The starting design is a nanobody that lays its long CDR3 loop along a strand of its target, a nucleotide-diphospho-sugar transferase domain-containing protein from the Meloidogyne incognita group.

Target: MFRRHCVVVEWMSQHSEFEWILFIDGDMAVVNPNHSLFEYINGERIIFIDRIFNNEIMAGSYLVKNTIYGRNFLNDWANYFYKLPKSFHGTDNGAIHGLFMEKFSSQEHRNKCQHLWEISKNFGDLEIFTVCVRHFIEKQMVNRTFDEGKVRVLPKAAGWVRDGGHTETKFSTKDFMFHGWKAS

Starting nanobody: QVQLVETGGGLVQTGGSLRLSCKASGRTSSISVMGWFRQAPGKERDFVAKIVWKDGSTTYADSVKGRFTISRDNASNMVYLLMNNLKPEDTAVYYCAALVPSSVGRGILGFRMYWGQGTQVTVSS

A model of the two together, with the target as the first chain:
């Protein structure tokens, strides 16, 4: 299983006093999450962000409601580890797209993208799989949400995470932690 | 630990105004954000407006921008929602909310949320 999402689920189960949980990978820059949280919680159970520099749904940060639905979503994602193709699969970054196809599209559409994933050899090929997934799941979106509003994908630059460069340069955690290390 | 009490709801005609109030008590120093949500019958609870405790910055849902104003009085721990030019679609139970964050581990931030009892706003045609 993908350990980082499993750990979040275990944490949520032990800490029912927290209604919402923000997960953020140590490689991500965070704008003050208190400024953004309220406007994202309008009946959602889990909220993702589109990555700025490609077509991926961001795997490195999400906001999840501490409910059965939220924990089950993360468990399904963590267990997608056992469904990965043997190709260049992208670990949980690839798997979130496979999971969205499984949950929010037809088996027919999923099969069309699955071949692209199974023959992937590099990041470029994985992006082709990702674009295939986005093509089909976006037909099922209503107002940037899936599953009657329970799953939201925020548009590029609309969330709590900032890349320090709207640029082509390699990201490092130190370059993107503006607010954290300005001692504000 | 935080208690929130709303007042100011009622029945009003289309185009009218109401002012909602929310009194915070208890461990109010831990509050980072306060705001208002609303829930129409048969619908999920929707964001209306927030105010950041530390700097007073405000954010509004698109459906209420230009009509609603959130404000605060830090000395009394009060938050207000002035609702102008009310429409029938504004009919809902309005809830005051307070957000209390905690850093709980590497890469995990937990949020406690506190809710008031709600106050009914009804906008008649």
């Amino acid at each position: 299983m993908f350990r980082r999402h499993c750990v979040v689920v275990e944490w949520m189960s032990q800490h029912s006093e927290f209604e919402w949980i923000l997960f953020i990978d140590g490689d991500m820059a965070v704008v003050n999450p208190n400024h953004s949280l309220f406007e994202y919680i309008n009946g959602e159970r889990i909220i993702f962000i589109d990555r700025i520099f490609n077509n991926e749904i961001m795997a490195g940060s999400y906001l999840v409601k501490n409910t059965i639905y939220g924990r089950n979503f993360l468990n399904d994602w963590a267990n997608y580890f056992y469904k990965l193709p043997k190709s260049f699969h992208g670990t949980d970054n690839g798997a979130i797209h496979g999971l969205f196809m499984e949950k929010f599209s037809s088996q027919e559409h999923r099969n069309k993208c699955q071949h692209l994933w199974e023959i992937s050899k590099n990041f470029g090929d994985l992006e082709i799989f990702t674009v295939c997934v986005r093509h089909f799941i976006e037909k099922q979106m209503v107002n940037r949400t899936f599953d009657e509003g329970k799953v939201r994908v925020l548009p590029k630059a609309a969330g709590w995470v900032r890349d320090g460069g709207h640029t082509e340069t390699k990201f490092s955690t130190k370059d993107f932690m503006f607010h954290g290390w300005k001692a504000s | 630990q935080v208690q929130l009490v709303e007042t100011g709801g009622g029945l009003v005609q289309t185009g009218g105004s109401l002012r909602l109030s929310c009194k915070a008590s208890g461990r109010t120093s831990s509050i980072s954000v306060m705001g208002w949500f609303r829930q129409a019958p048969g619908k999920e609870r929707d964001f209306v407006a927030k105010i950041v405790w530390k700097d007073g910055s405000t954010t509004y849902a698109d459906s209420v921008k230009g009509r609603f104003t959130i404000s605060r009085d830090n000395a009394s721990n009060m938050v207000y929602l002035l609702m102008n030019n009310l429409k029938p679609e504004d009919t809902a139970v309005y809830y005051c909310a307070a957000l209390v964050p905690s850093s709980v581990g590497r890469g995990i931030l937990g949020f406690r949320m506190y809710w008031g009892q709600g106050t009914q706003v009804t906008v008649s045609s």

Both chains are numbered sequentially, without an antibody numbering scheme. Binder G107, L109 and F111 form backbone hydrogen bonds with target I24, L22, W20 and E19. Nearby, target F38 projects from a helix into a pocket lined by binder V33, F37, F47, K50, A97, L99 and M113. All structures and binding effects described here are predicted, not measured. Each mutant is compared with the template, the best design so far.

Changing F to L at position 111 of CDR3 leaves computed binding about the same, and the template stands. Leucine keeps the backbone bonds and rests against target W20 and L37, though it loses L22. The aromatic ring appears dispensable.

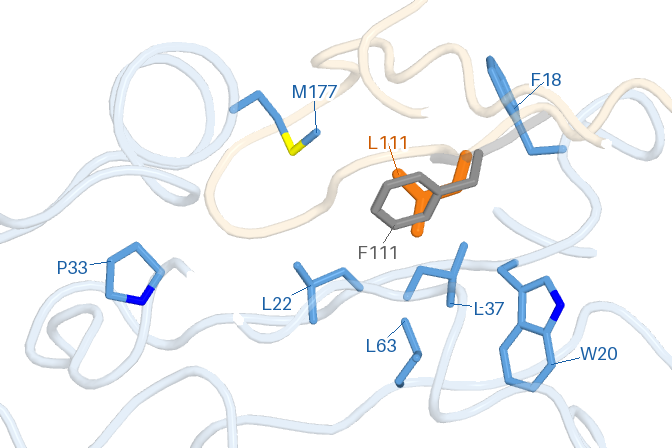
F to L at 111 near target W20, L22 and L37, with the old side chain gray, the new orange and the target blue. Here and below, any dashes link polar atoms that lie close in one sampled model; only those that persist from model to model count as bonds in the text.

V to I at position 104, also in CDR3, is expected to help, and this mutant becomes the template. Both residues lie against target W11 and F18, so the extra carbon probably fills that aromatic surface better. Binder K50 also gains a hydrogen bond to the target N34 backbone.

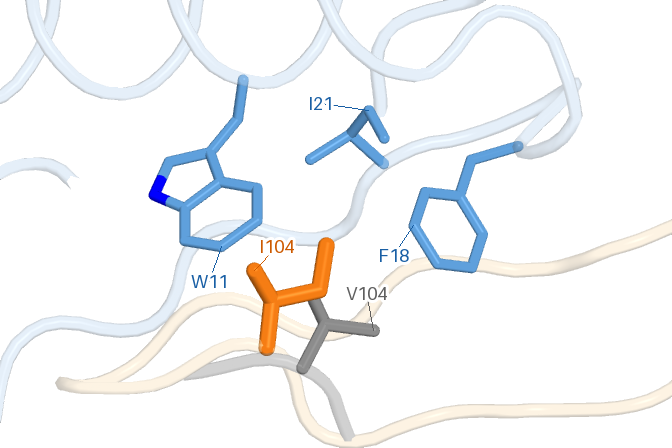
V to I at 104 beside target W11, F18 and I21.

Combining D to V at position 55, S to Q at 57 and R to V at 106 gives a poorer predicted binder. The two CDR2 residues originally only graze target N34, and position 106 makes no lasting contact in either form. Contacts rearrange elsewhere, with binder W115 losing its hydrogen bond to target E19, but no single cause stands out.

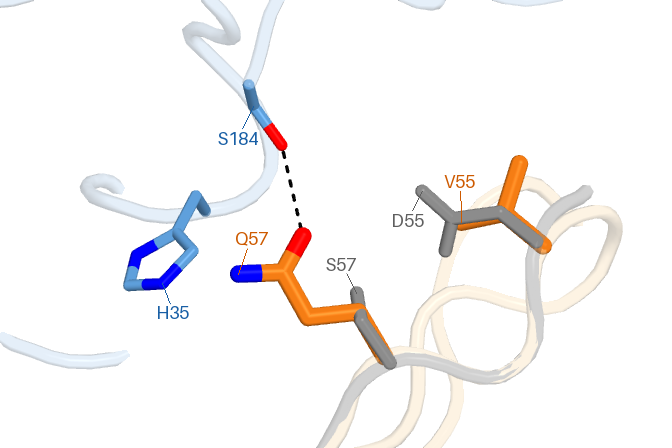
The changes at 55 and 57 near target H35, with the old binder overlaid on the new pose.

With L to Y at position 99 and M to H at 113, computed binding drops sharply. Both original residues border target F38, and the larger or more polar rings may fit that pocket badly. The mutant cannot be placed reliably, so its contacts are unknown.

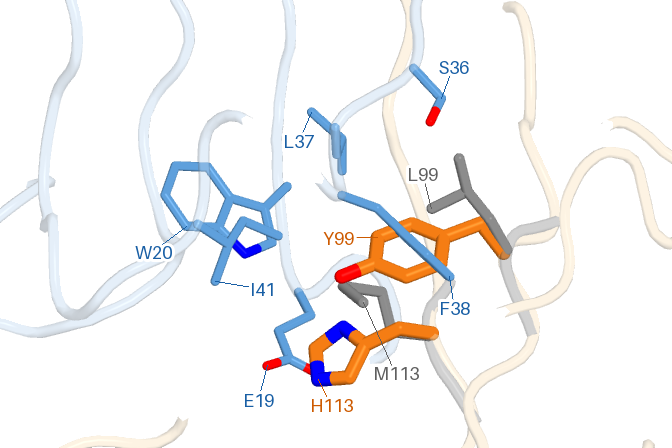
The changes at 99 and 113, overlaid on the earlier pose near target E19, L37 and F38.

L to I at position 109, paired with F to L at 111, makes little predicted difference and is set aside. I109 still touches target L22, and both positions retain their backbone bonds, which may matter more here than exact side-chain shape.

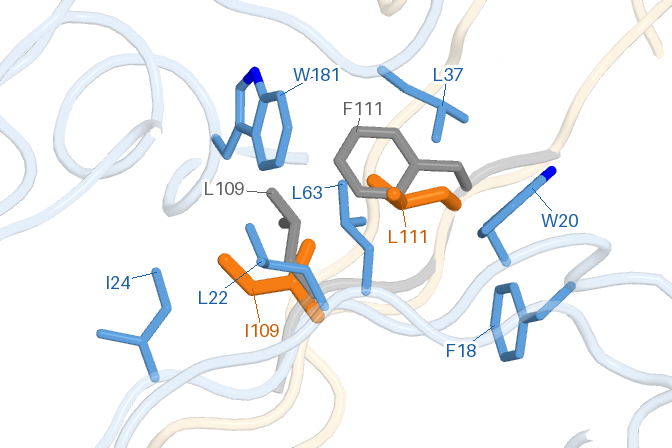
The changes at 109 and 111 near target W20, L22 and L37.

Together, V to T at position 33, F to L at 111 and M to I at 113 raise computed binding, and all are carried forward. T33 in CDR1 keeps target F38 and adds S36, a polar neighbor suited to its hydroxyl. I113 holds target E19 and F38 but releases I41. Since L111 was neutral alone, the other changes are likelier contributors, though neither is isolated.

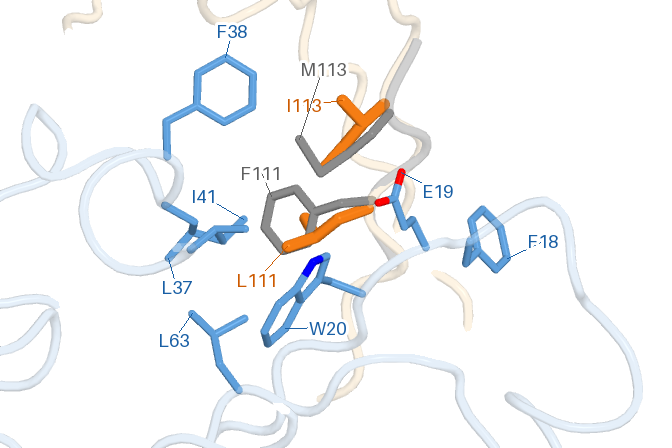
The changes at 111 and 113 near target E19, W20, L37 and F38.

S to R at position 103 has no clear predicted effect and is not kept. Neither side chain makes steady contact with the target from this part of CDR3.

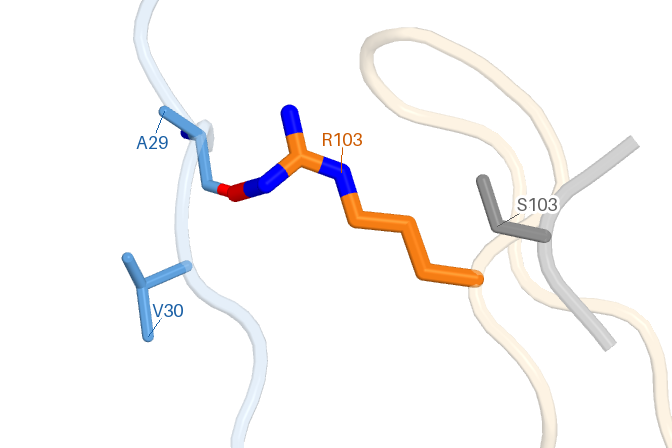
S to R at 103, with target A29 and V30.

Computed binding also holds level with T to A at position 59 and I to L at 108, so the template stays. Alanine gives up a CDR2 contact with target E39, while leucine keeps target V8 and adds F23. The effects may cancel, or both may be small.

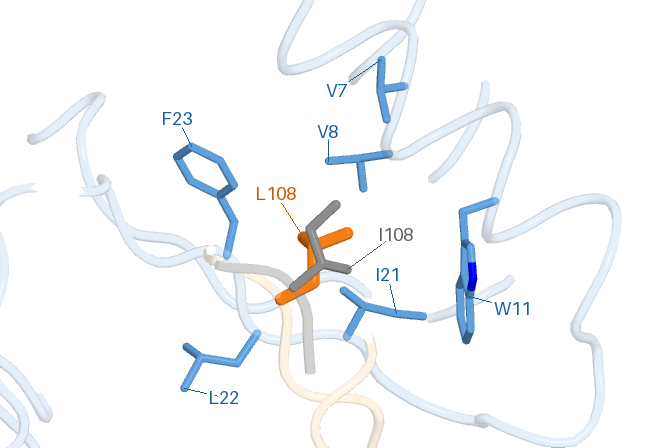
I to L at 108 among target V8, W11 and F23.

G to L at position 110 is expected to hurt. Where glycine merely brushes the target, leucine presses against its W11, F18 and I21, but binder S102 and I104 lose their hold on F18. The new side chain seems to compete for space the loop already uses well.

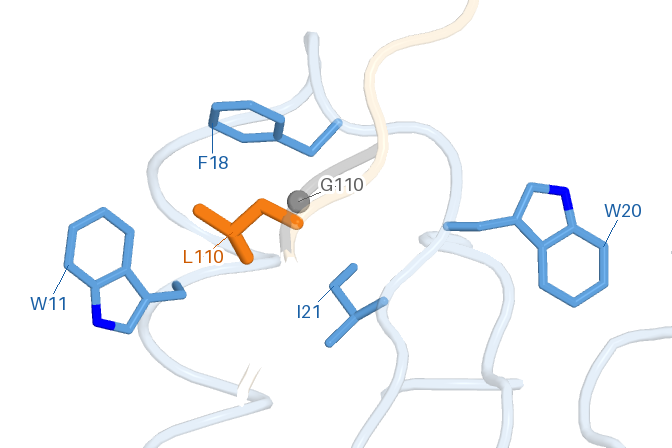
G to L at 110 facing target W11, F18 and I21.

A mutant with L to I at both positions 99 and 111 is a poorer predicted binder. I99 still meets target F38, and I111 still meets W20 and L37. However, binder F47 loses its backbone bond to target N42, and binder T33 and E44 lose contacts too. Branching nearer the backbone may subtly alter how the nanobody sits.

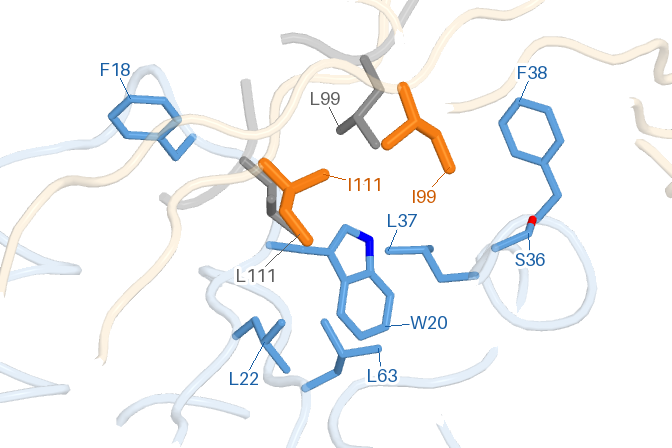
The changes at 99 and 111 near target W20, L37 and F38.

G to T at position 35, with K to R at 50, lowers computed binding greatly. Threonine adds bulk against target F38. Arginine preserves the salt bridge to target E39 but leaves S36 and F38 for H35. The whole pose shifts, suggesting a crowded pocket.

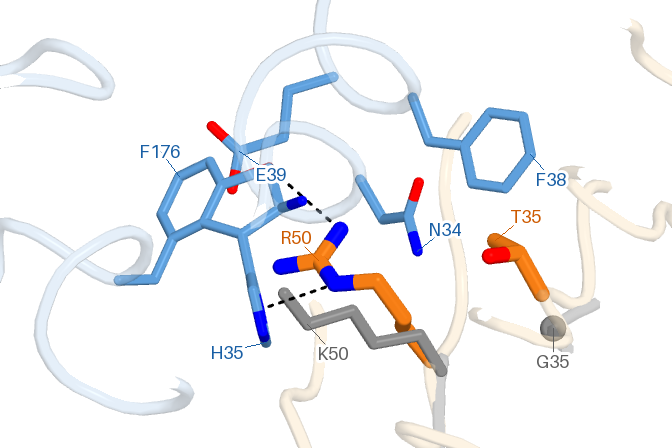
The changes at 35 and 50 near target H35, F38 and E39, with the old binder overlaid on the new pose.

M to L at position 34, G to V at 35 and R to Y at 112 yield a far poorer predicted binder. In the template, M34 and G35 skim target F38 and R112 lies against E17. Valine could again crowd the pocket, but the mutant's placement is too uncertain to tell.

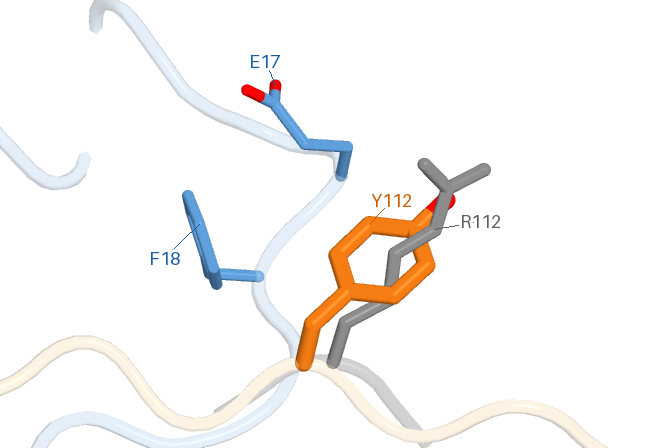
R to Y at 112 near target E17 and F18.

K to N at position 50 and G to Y at 107 are together expected to help, giving a new template. Tyrosine retains the backbone bond to target I24 and spreads its ring over F23 through G26, a plausible source of the gain. Asparagine keeps a hydrogen bond to target S36 and contact with F38, and the E39 salt bridge is lost. Their separate contributions are unresolved.

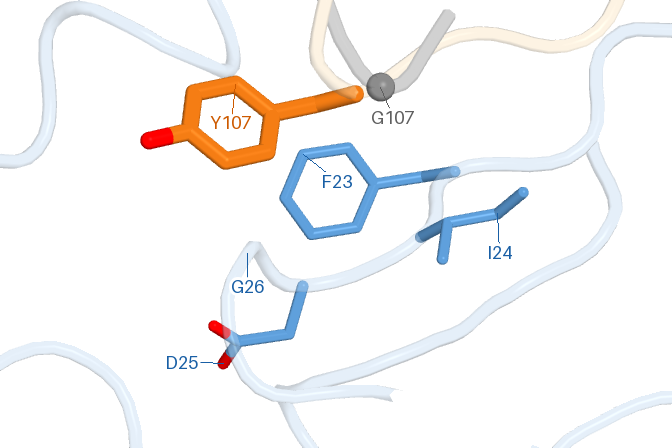
G to Y at 107 beside target F23, I24, D25 and G26.

Computed binding falls steeply with R to P at position 112 and I to L at 113. L113 keeps the same partners, whereas proline loses target E17, and neighboring binder L111 loses its backbone bond to E19. Proline, with its constrained ring and no amide hydrogen, probably disrupts the strand pairing.

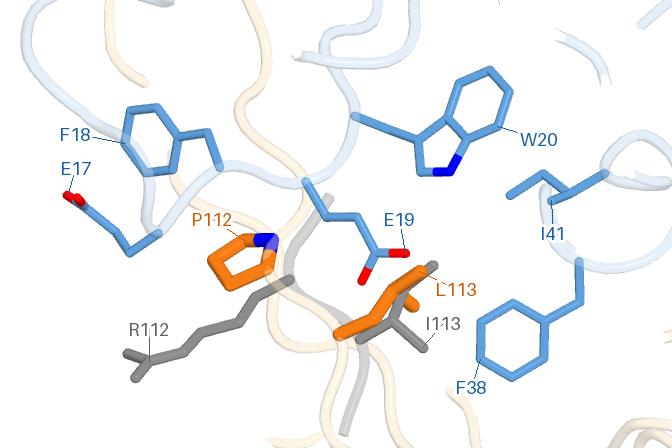
The changes at 112 and 113 near target E17, F18, E19 and F38.

A to G at position 98, Y to W at 107 and L to G at 109 leave predicted binding essentially unchanged and are not adopted. Position 98 remains marginal. Tryptophan covers target F23 and D25 and reaches R4. G109 gives up side-chain contact with target L22 and F176 yet keeps its backbone bond, apparently the more important feature, unless tryptophan masks a loss.

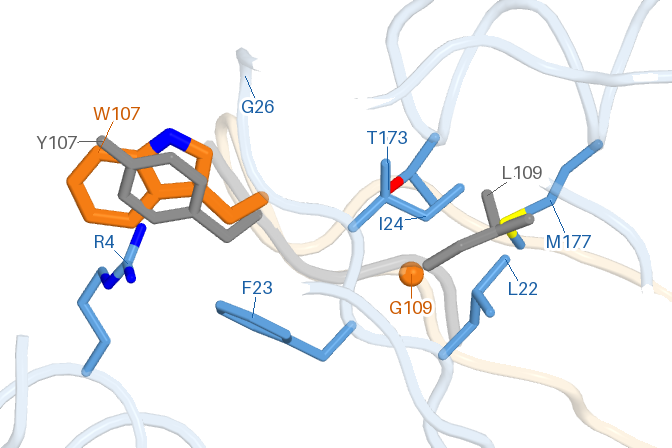
The changes at 107 and 109 near target R4, L22 and F23.

N to K at position 50, V to I at 52 and I to V at 104 are expected to hurt. Lysine restores the salt bridge to target E39, and position 52 stays peripheral. V104 still touches target W11 and F18, but reversing the earlier favorable change likely accounts for some of the decline.

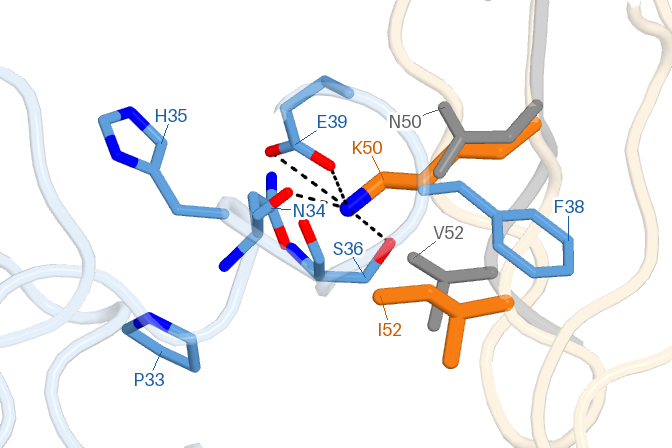
The changes at 50 and 52 near target N34, S36 and E39.

G to E at position 35, A to W at 98 and L to Y at 99 send computed binding far down. E35 hydrogen-bonds to target S36, and both it and Y99 touch F38, while W98 finds no steady partner. Binder T33 and F47 lose F38, so the added bulk seems to displace the pocket's existing lining.

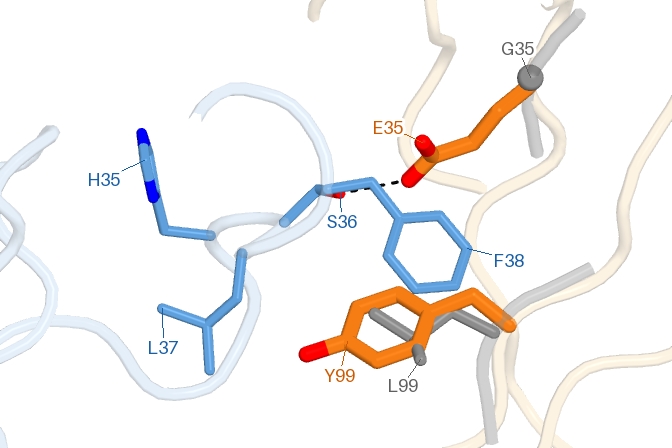
The changes at 35 and 99 near target S36, L37 and F38.

The best design overall is the template that gained N50 and Y107, which also carries T33, I104, L111 and I113. It is a far better predicted binder than the start, with a confidently modelled interface.

Final nanobody: QVQLVETGGGLVQTGGSLRLSCKASGRTSSISTMGWFRQAPGKERDFVANIVWKDGSTTYADSVKGRFTISRDNASNMVYLLMNNLKPEDTAVYYCAALVPSSIGRYILGLRIYWGQGTQVTVSS

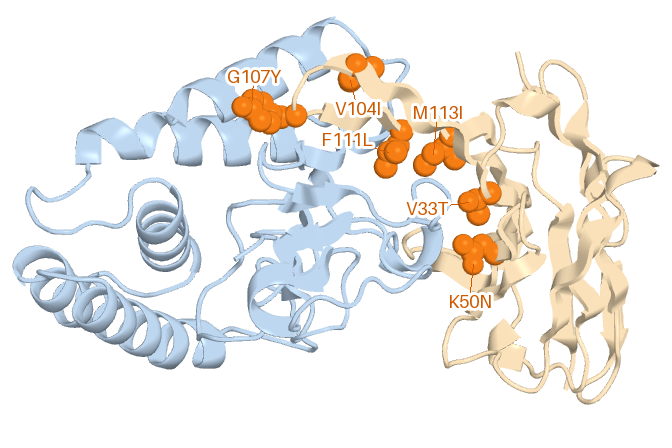
The final complex, with the target pale blue, the binder pale orange and changed side chains as orange spheres.

Against this target, the predictions favor a snug pocket for target F38, built from binder F37, F47, A97 and aliphatic residues at 99 and 113. Polar T33 and N50 suit the rim by target S36, and a salt bridge to target E39 appears optional. They also favor CDR3 backbone pairing through positions 107, 109 and 111, with an aromatic ring at 107 over target F23 and D25, and leucine or phenylalanine at 111. Isoleucine at 104 suits target W11 and F18, while 108 accepts isoleucine or leucine against target V8.

Glycine is best kept at binder positions 35 and 110, and leucine at 99, since every mutant replacing them has lower computed binding, although only 110 was changed alone. Proline at 112 is likewise best avoided. Added contacts seem to pay only when they leave the F38 pocket and the paired backbone undisturbed.